# Designing a minibinder against a Flavobacteriales histidine kinase

The target is a histidine kinase from Flavobacteriales, and the sequence used here may be just one domain of it.

Target sequence: MTQNQAQSLLEKLHNLDNLSGKALQEAVVQLLDQEVAYFNWTGFYFMNDAAKQLEIGPYVGAYTDHTVIPYGRGICGQVAVSGMTFEVPDVNAQDNYLACSLETKSEIVVPMYKGEVLVGQLDIDSHKINPFTEEDHEVLNKVVEFVAARLD

The site centres on an exposed β-strand, flanked by helices and loops. The binder is a 70-residue miniprotein.

Starting binder sequence: LSRRDLRVTLEPDPDRPDFILAIHRHGSRSVELSFPADDDGKPLSIGDISAAGLELIIEKADEFRRRLEQ

Modelled complex:
Amino acid sequence: MTQNQAQSLLEKLHNLDNLSGKALQEAVVQLLDQEVAYFNWTGFYFMNDAAKQLEIGPYVGAYTDHTVIPYGRGICGQVAVSGMTFEVPDVNAQDNYLACSLETKSEIVVPMYKGEVLVGQLDIDSHKINPFTEEDHEVLNKVVEFVAARLD
Amino acid sequence: LSRRDLRVTLEPDPDRPDFILAIHRHGSRSVELSFPADDDGKPLSIGDISAAGLELIIEKADEFRRRLEQ
Repeated sequence: MTQNQAQSLLEKLHNLDNLSGKALQEAVVQLLDQEVAYFNWTGFYFMNDAAKQLEIGPYVGAYTDHTVIPYGRGICGQVAVSGMTFEVPDVNAQDNYLACSLETKSEIVVPMYKGEVLVGQLDIDSHKINPFTEEDHEVLNKVVEFVAARLD
Repeated sequence: LSRRDLRVTLEPDPDRPDFILAIHRHGSRSVELSFPADDDGKPLSIGDISAAGLELIIEKADEFRRRLEQ
């Protein structure tokens, strides 16, 4: 996204400061989907360390059966283990990609920390090849920080 | 010091049947690993990185952070 789009998105995010928990997560995935044309599937996953799995939270986009993802499995499962943002610029170069839809061409998964604790992640699929920028990554880090501070 | 500033990309190598793992922080980029093509000459699937491969990615990310702190 452009710096002007980033500025507008963050202003709208901060106007959600009266929300928390699931209501905030629902509002955030709607905001991201509406404001960024190449964010075509946007959803949260949350850590379940006892079960060693991610569990789907609120999302916008195509229906998915990937409601539980084991740690280490796929891009989301690898972010759960590594605690780092993973980006796949072109999923069509892959044989066994876990796609929510056939139109998915790229993915970014951003870890969500509360303090030093990895509590979840934000998963974004795009219908465009290599659409995600450094500005996108910086904005998405601020989004997950805002949500993590307001989980309850 | 935190991993939250790091972004890992897996990209096809334009010159070889390999994937390049690149690690990014605030516009700095380091190419850290090359993943060879499989027996059929195809790039490895990102979703199929082994536990050992993932540990190596984490180690390379930690090295990159240390270099940036110099």

At the start, binder L6, V8 and L10 pair through their backbones with the target strand at T85 and E87. Binder R7 forms salt bridges with target E87 and E134, while the binder's I46, I49 and first helix cover the surface around target Q78, V81, S82 and M84.

All structures and binding effects described here come from computational prediction, not from laboratory experiments. Each design applies one or more swaps to the parent, meaning the best design up to that point, and is compared with it.

## 1. D18G/R29E

D18G/R29E is predicted to bind more tightly than the starting binder, and it becomes the parent. Binder position 18, in a loop, goes from no stable contact to grazing target Q94. Position 29, on the third strand, stays off the target. Elsewhere, binder H26 gains a hydrogen bond to target E138, and binder R4 loses its salt bridge with E116. Glycine may ease the loop's turn, but neither swap is tested alone, so neither can take the credit.

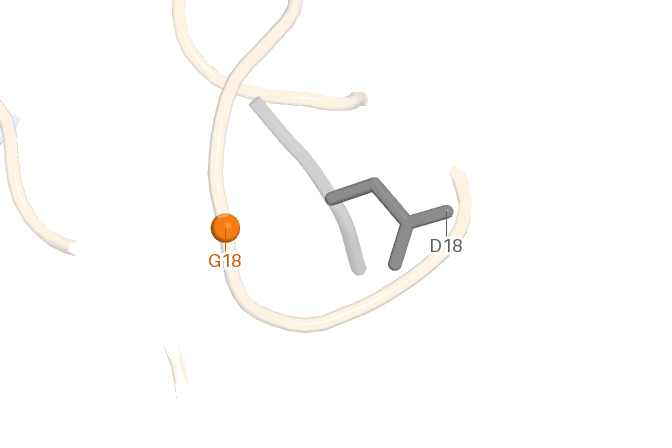
D18G with the old binder laid onto the new pose, the old side chain gray and the new residue orange; target residues, blue in these close-ups, are too distant to appear. Here and below, any dashes link polar atoms that lie close in one sampled model; the discussion ignores those that don't recur across predictions.

## 2. P12Y

With P12Y, the design is predicted to bind more tightly, and the swap is kept. The proline on the binder's first strand rests against target A93. Tyrosine retains that contact and also reaches Q94, lying against it and forming a hydrogen bond. A broad ring with a polar tip plausibly suits this partly polar loop. Binder D48 also gains a backbone hydrogen bond to target Q78.

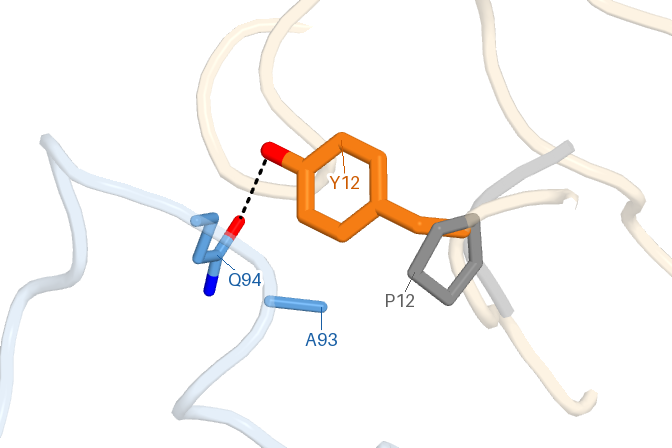
P12Y beside target A93 and Q94.

## 3. L33V

L33V is predicted to bind more weakly and is dropped. Neither side chain at this third-strand position holds a contact with the target, and the small shifts elsewhere offer no clear explanation. The shorter valine may fill the binder's own core less well.

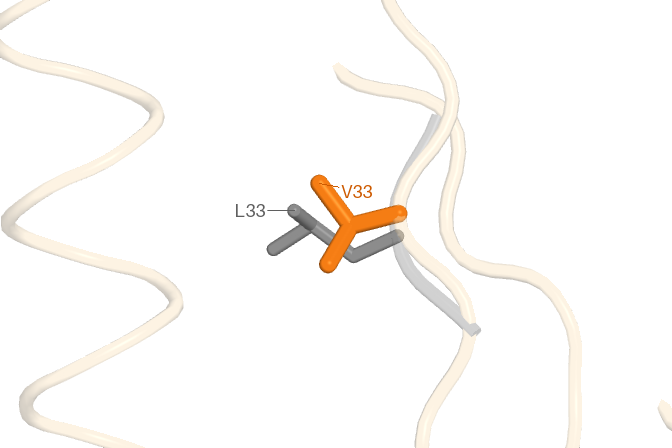
L33V, with no target residue near enough to draw.

## 4. S45T/G53K

The S45T/G53K design is predicted to bind much more weakly, so the parent stands. In the binder loop, S45 only brushes target Q94 and N96, whereas threonine settles against Q94. Position 53, in the first helix, is clear of the target as either glycine or lysine. Binder H26 loses contact with target E134, and the backbone bond from binder D48 to Q78 disappears. This design alone cannot apportion the loss between the swaps.

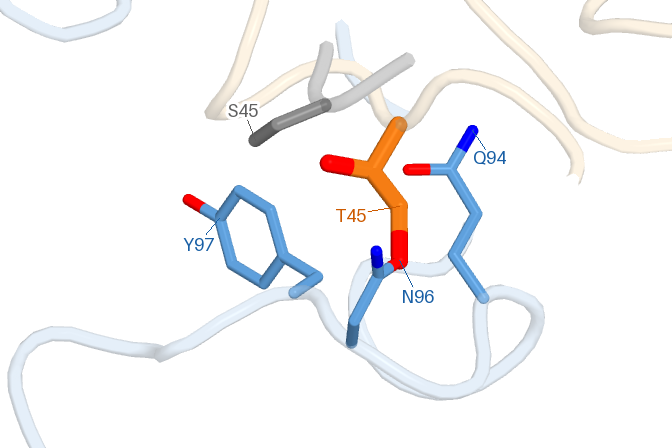
S45T near target Q94, N96 and Y97.

## 5. S45T

S45T on its own is predicted to bind more weakly and is not kept. This time the threonine leans on target N96. Binder D48 again loses its bond to Q78, and binder L54 leaves target F86, although hydrophobic contacts appear elsewhere. The loss is smaller than in design 4, which suggests that G53K adds a cost there, perhaps by crowding the binder's own fold.

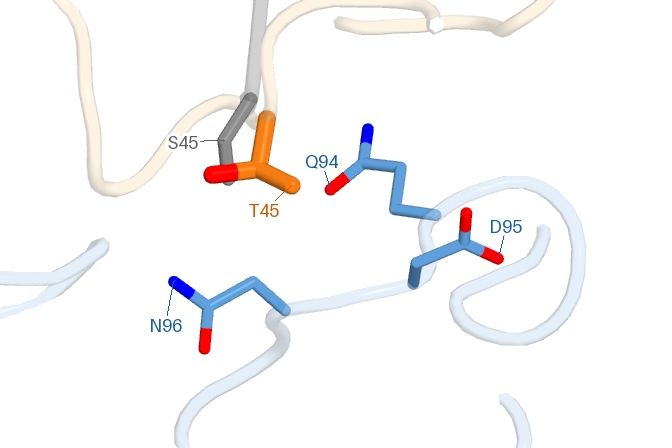
S45T next to target Q94, D95 and N96.

## 6. I49A/I58V

Predicted binding is much weaker for I49A/I58V, and both swaps are discarded. Binder I49 lies against target Q78 and hydrogen-bonds to it through the backbone, while alanine hardly reaches it. In the first helix, V58 keeps the contact that I58 makes with target S82. Binder L54 also loses target F86. The lost coverage of Q78 is a likely cause, though the two swaps are not separated.

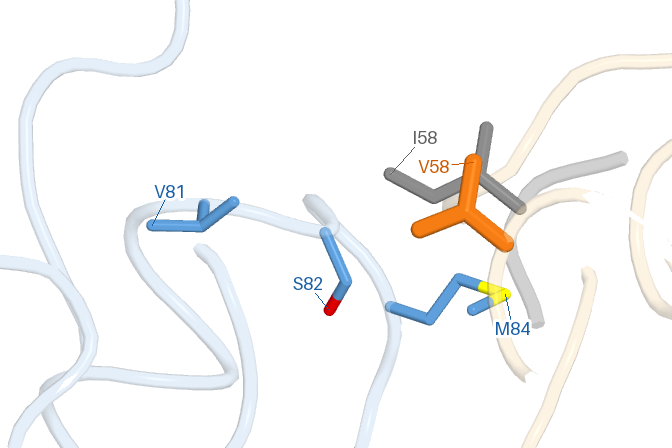
I58V facing target V81, S82 and M84.

## 7. S45F

S45F is predicted to bind much more weakly and is set aside. Serine's light touch on target Q94 and N96 is gone, and the phenylalanine finds no lasting partner. Binder Y12 stops resting on Q94, and binder D48 loses its bond to Q78. A bulky aromatic ring probably fits poorly between the binder loop and this polar patch.

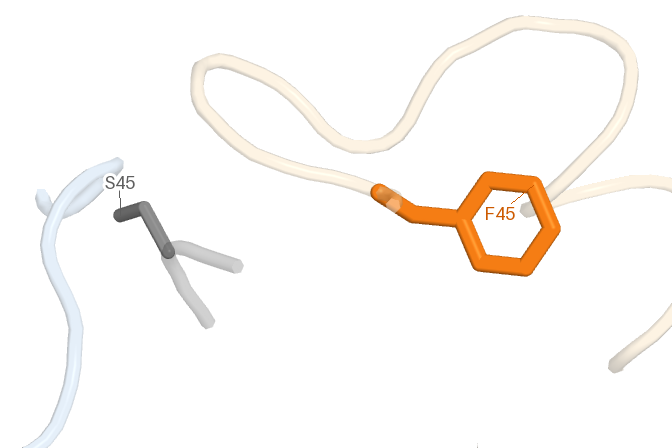
S45F with the old binder laid onto the new pose and no target residue in drawing range.

## 8. E11V/I57V

Together, E11V/I57V give a design predicted to bind more weakly, leaving the parent unchanged. Binder E11, on the first strand, skims target P89, and valine does not. Position 57, in the first helix, is only marginally in contact with target M84 before and after. The neighbours of position 11 shift: binder L10 trades target F86 for Q94, and Y12 no longer lies against Q94. The strand may sit less well, but the pair alone cannot show which swap is responsible.

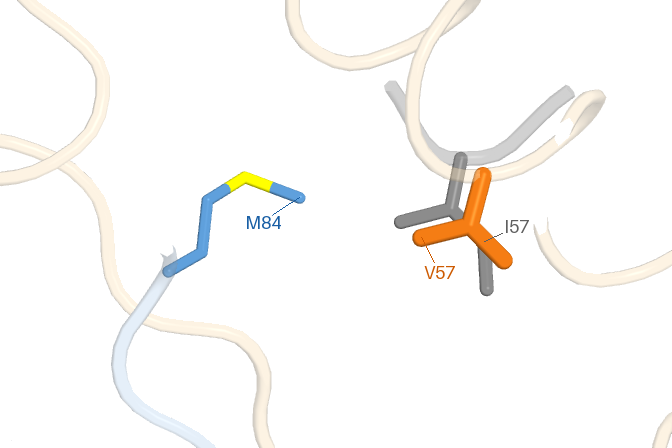
I57V near target M84.

## 9. G47L

G47L is predicted to bind more weakly and is not carried forward. Binder G47 makes a backbone-to-backbone hydrogen bond with target G74. Leucine replaces it with side-chain contacts to G74, I75 and L98, and neighbouring D48 loses its bond to Q78. The added hydrophobic surface apparently does not make up for the close backbone approach that glycine allows.

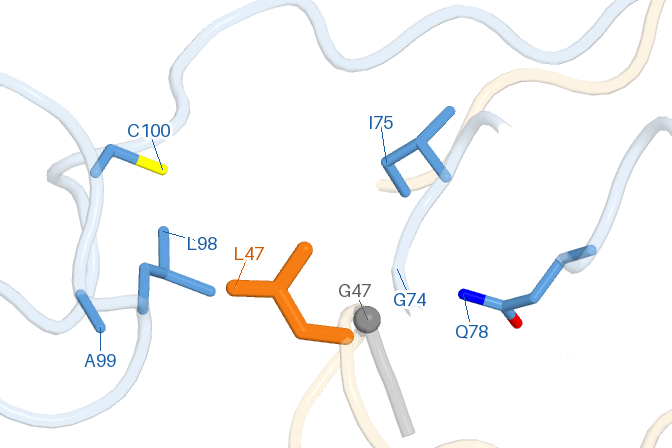
G47L among target G74, I75, Q78, L98, A99 and C100.

## 10. I57V

Alone, I57V is predicted to bind more tightly, and this design becomes the parent. Valine, like isoleucine, just grazes target M84, but binder I46 regains a contact with target I75. The smaller side chain may let the helix and loop settle differently. The result also points to E11V as the harmful swap in design 8, alone or in that combination.

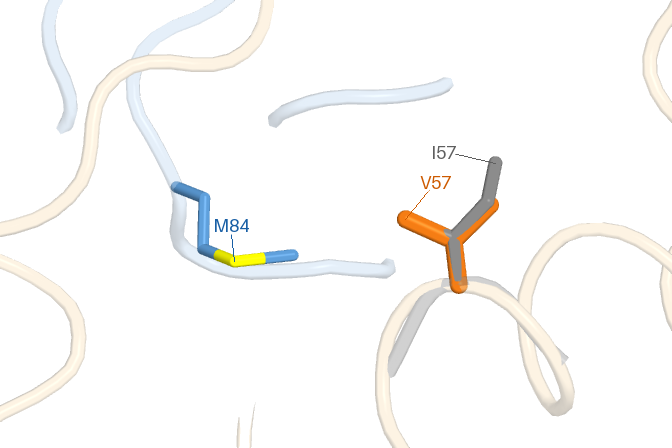
I57V alongside target M84.

## 11. F19H

The F19H swap is predicted to bind much more weakly and is rejected. Binder F19, on the second strand, has no persistent target contact in this parent, and histidine has none either. Yet binder Y12 no longer rests on target Q94, and binder G47 and D48 lose their backbone bonds to G74 and Q78. Phenylalanine may support these segments from within the binder in a way the smaller, more polar ring cannot.

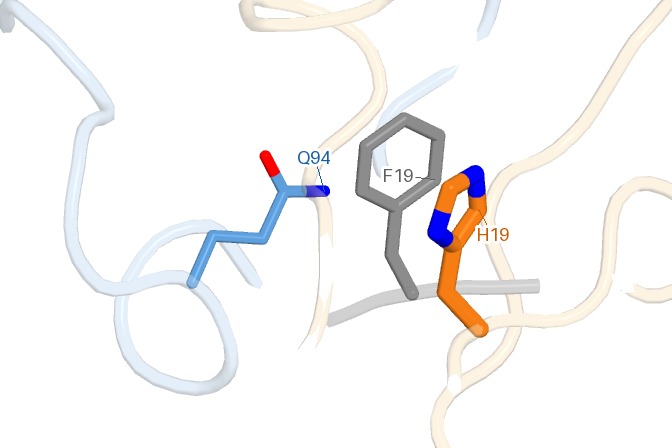
F19H near target Q94.

## 12. G47S

For G47S, the prediction is much weaker binding, so glycine stays. Serine keeps the backbone bond to target G74 and adds a hydrogen bond to the backbone of L98. However, binder I46 loses target I75, and binder D48 loses its bond to Q78. Since both a hydrophobic and a small polar side chain do worse here, the loop probably needs glycine's size or backbone freedom.

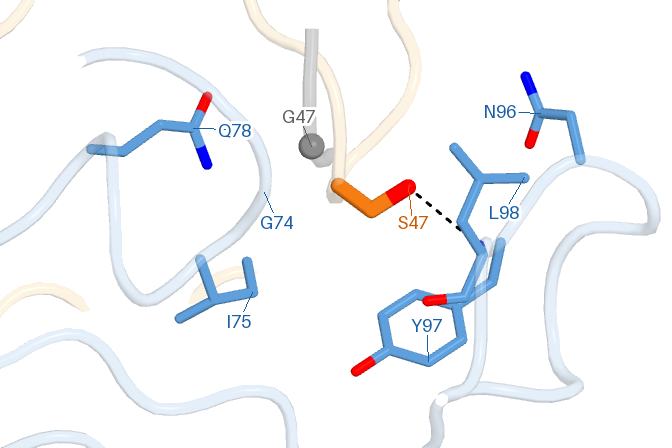
G47S surrounded by target G74, I75, Q78, N96, Y97 and L98.

## 13. L44T

L44T is predicted to bind about as tightly as the parent, which is retained. Binder L44 has no stable target contact, and threonine only brushes Q94. Binder H26 picks up a hydrogen bond to target E138 without evident benefit. This loop position seems peripheral to the interface.

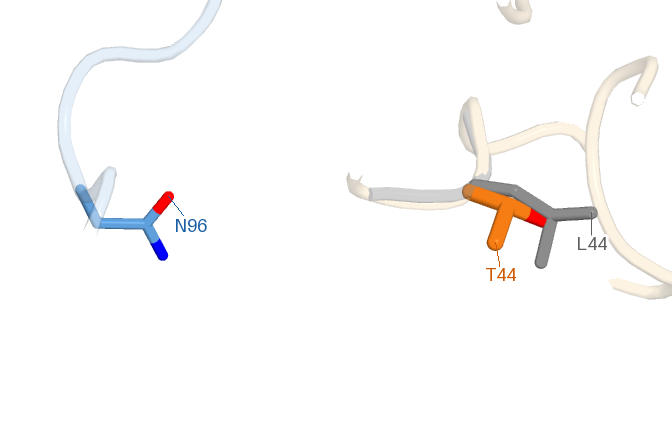
L44T near target N96.

## 14. R3Y/R7E

R3Y/R7E is predicted to bind much more weakly and is dropped. In the parent, binder R3 hydrogen-bonds to the backbone of target S82 and lies over M84, while R7 forms a salt bridge with E87 and contacts H137. The variant cannot be placed reliably on the target, so its contacts are unknown. Glutamate at 7 would face acidic E87 and E134, making repulsion plausible, but losing R3 could matter too.

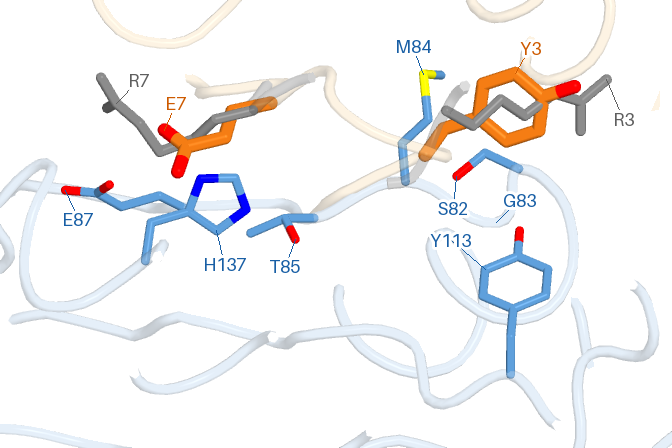
R3Y/R7E laid onto the parent's pose, near target S82, M84, T85, E87, Y113 and H137.

## 15. H26Y

A design carrying H26Y is predicted to bind much more weakly, and histidine is retained. Binder H26, on the second strand, touches target E134 and hydrogen-bonds to it. Tyrosine instead lies against H137 and E138 with no such bond, and binder R4 loses its backbone bond to target N141. The compact histidine seems a better match for this acidic helix face.

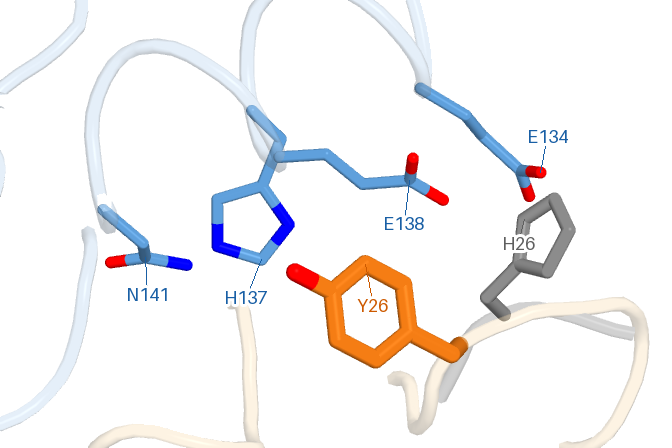
H26Y against target E134, H137, E138 and N141.

## 16. H24I/S45T

H24I/S45T is predicted to bind more tightly and becomes the parent. Position 24, on the second strand, is off the target either way. Binder S45 grazes target N96, whereas T45 now rests on Y97. Binder L6 regains its backbone pairing with target T85, and R7 contacts T85 and hydrogen-bonds to H137 while giving up its salt bridge with E87.

Isoleucine favors strands and may firm up the binder's sheet. Because S45T alone weakens predicted binding in an earlier parent, H24I or the combination may explain the gain, but H24I is never tested alone.

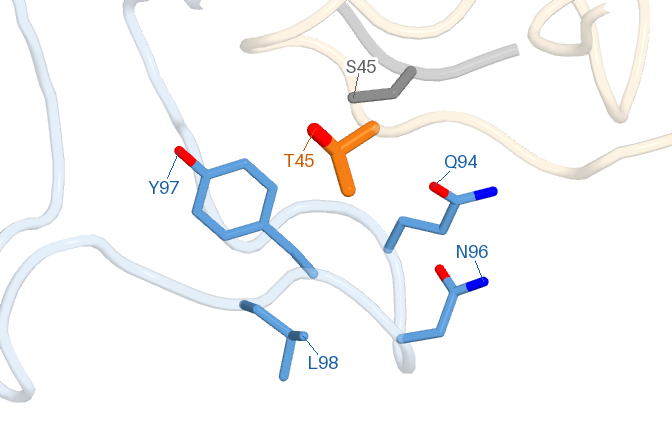
S45T beside target Q94, N96, Y97 and L98.

## 17. L44M

L44M leaves predicted binding essentially unchanged and is not adopted. Binder L44 has a faint contact with target Q94 in this parent, and methionine has none that lasts. As with threonine, the interface appears indifferent to the change.

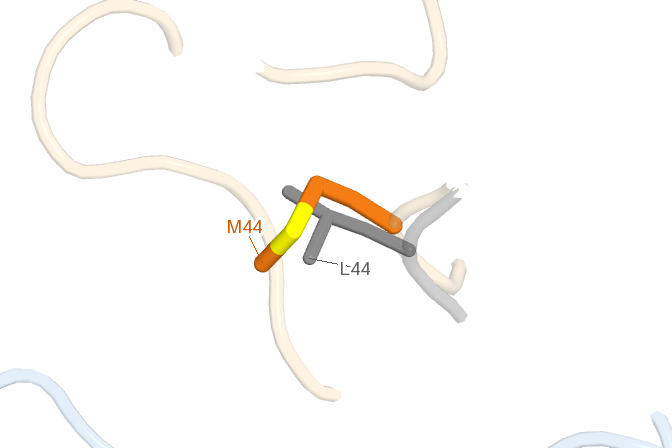
L44M, with the target too far away to be drawn.

## The resulting binder

The best design is design 16, which carries P12Y/D18G/H24I/R29E/S45T/I57V. It is predicted to bind much more tightly than the starting binder, with a confidently modelled interface.

Final binder sequence: LSRRDLRVTLEYDPDRPGFILAIIRHGSESVELSFPADDDGKPLTIGDISAAGLELVIEKADEFRRRLEQ

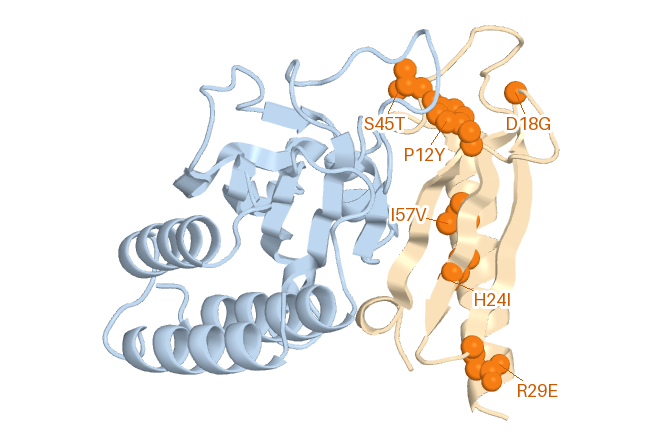
The final complex, with the target pale blue, the binder pale orange and the side chains that differ from the start as orange spheres.

## What this target wants

The predictions favor a binder strand that pairs with target T85 and E87, with hydrophobic L6, V8 and L10 covering M84 and F86. Binder L54, I58 and A61 extend that coverage over Q78, V81, S82 and M84. Arginines suit the rim, with binder R3 at target S82, R4 at Y113 and G115, and R7 at E134 and H137.

In the binder loop, the predictions favor hydrophobic I46 against target V88, glycine at 47 for backbone bonding near G74 and I75, acidic D48 opposite R73, and a full-sized I49 against Q78. Position 45 seems to need a small residue, with threonine's value depending on context, while 44 tolerates both swaps tried. Tyrosine at 12 and histidine at 26 are preferred, although neither is among the final model's main contacts.

The changes to avoid are a side chain at 47, an aromatic ring at 45, tyrosine at 26, shortening I49 and I58 together, and replacing R3 and R7 together. Residues with little or no target contact also deserve care, since the predictions favor F19, L33 and V57, probably for how they shape the binder itself.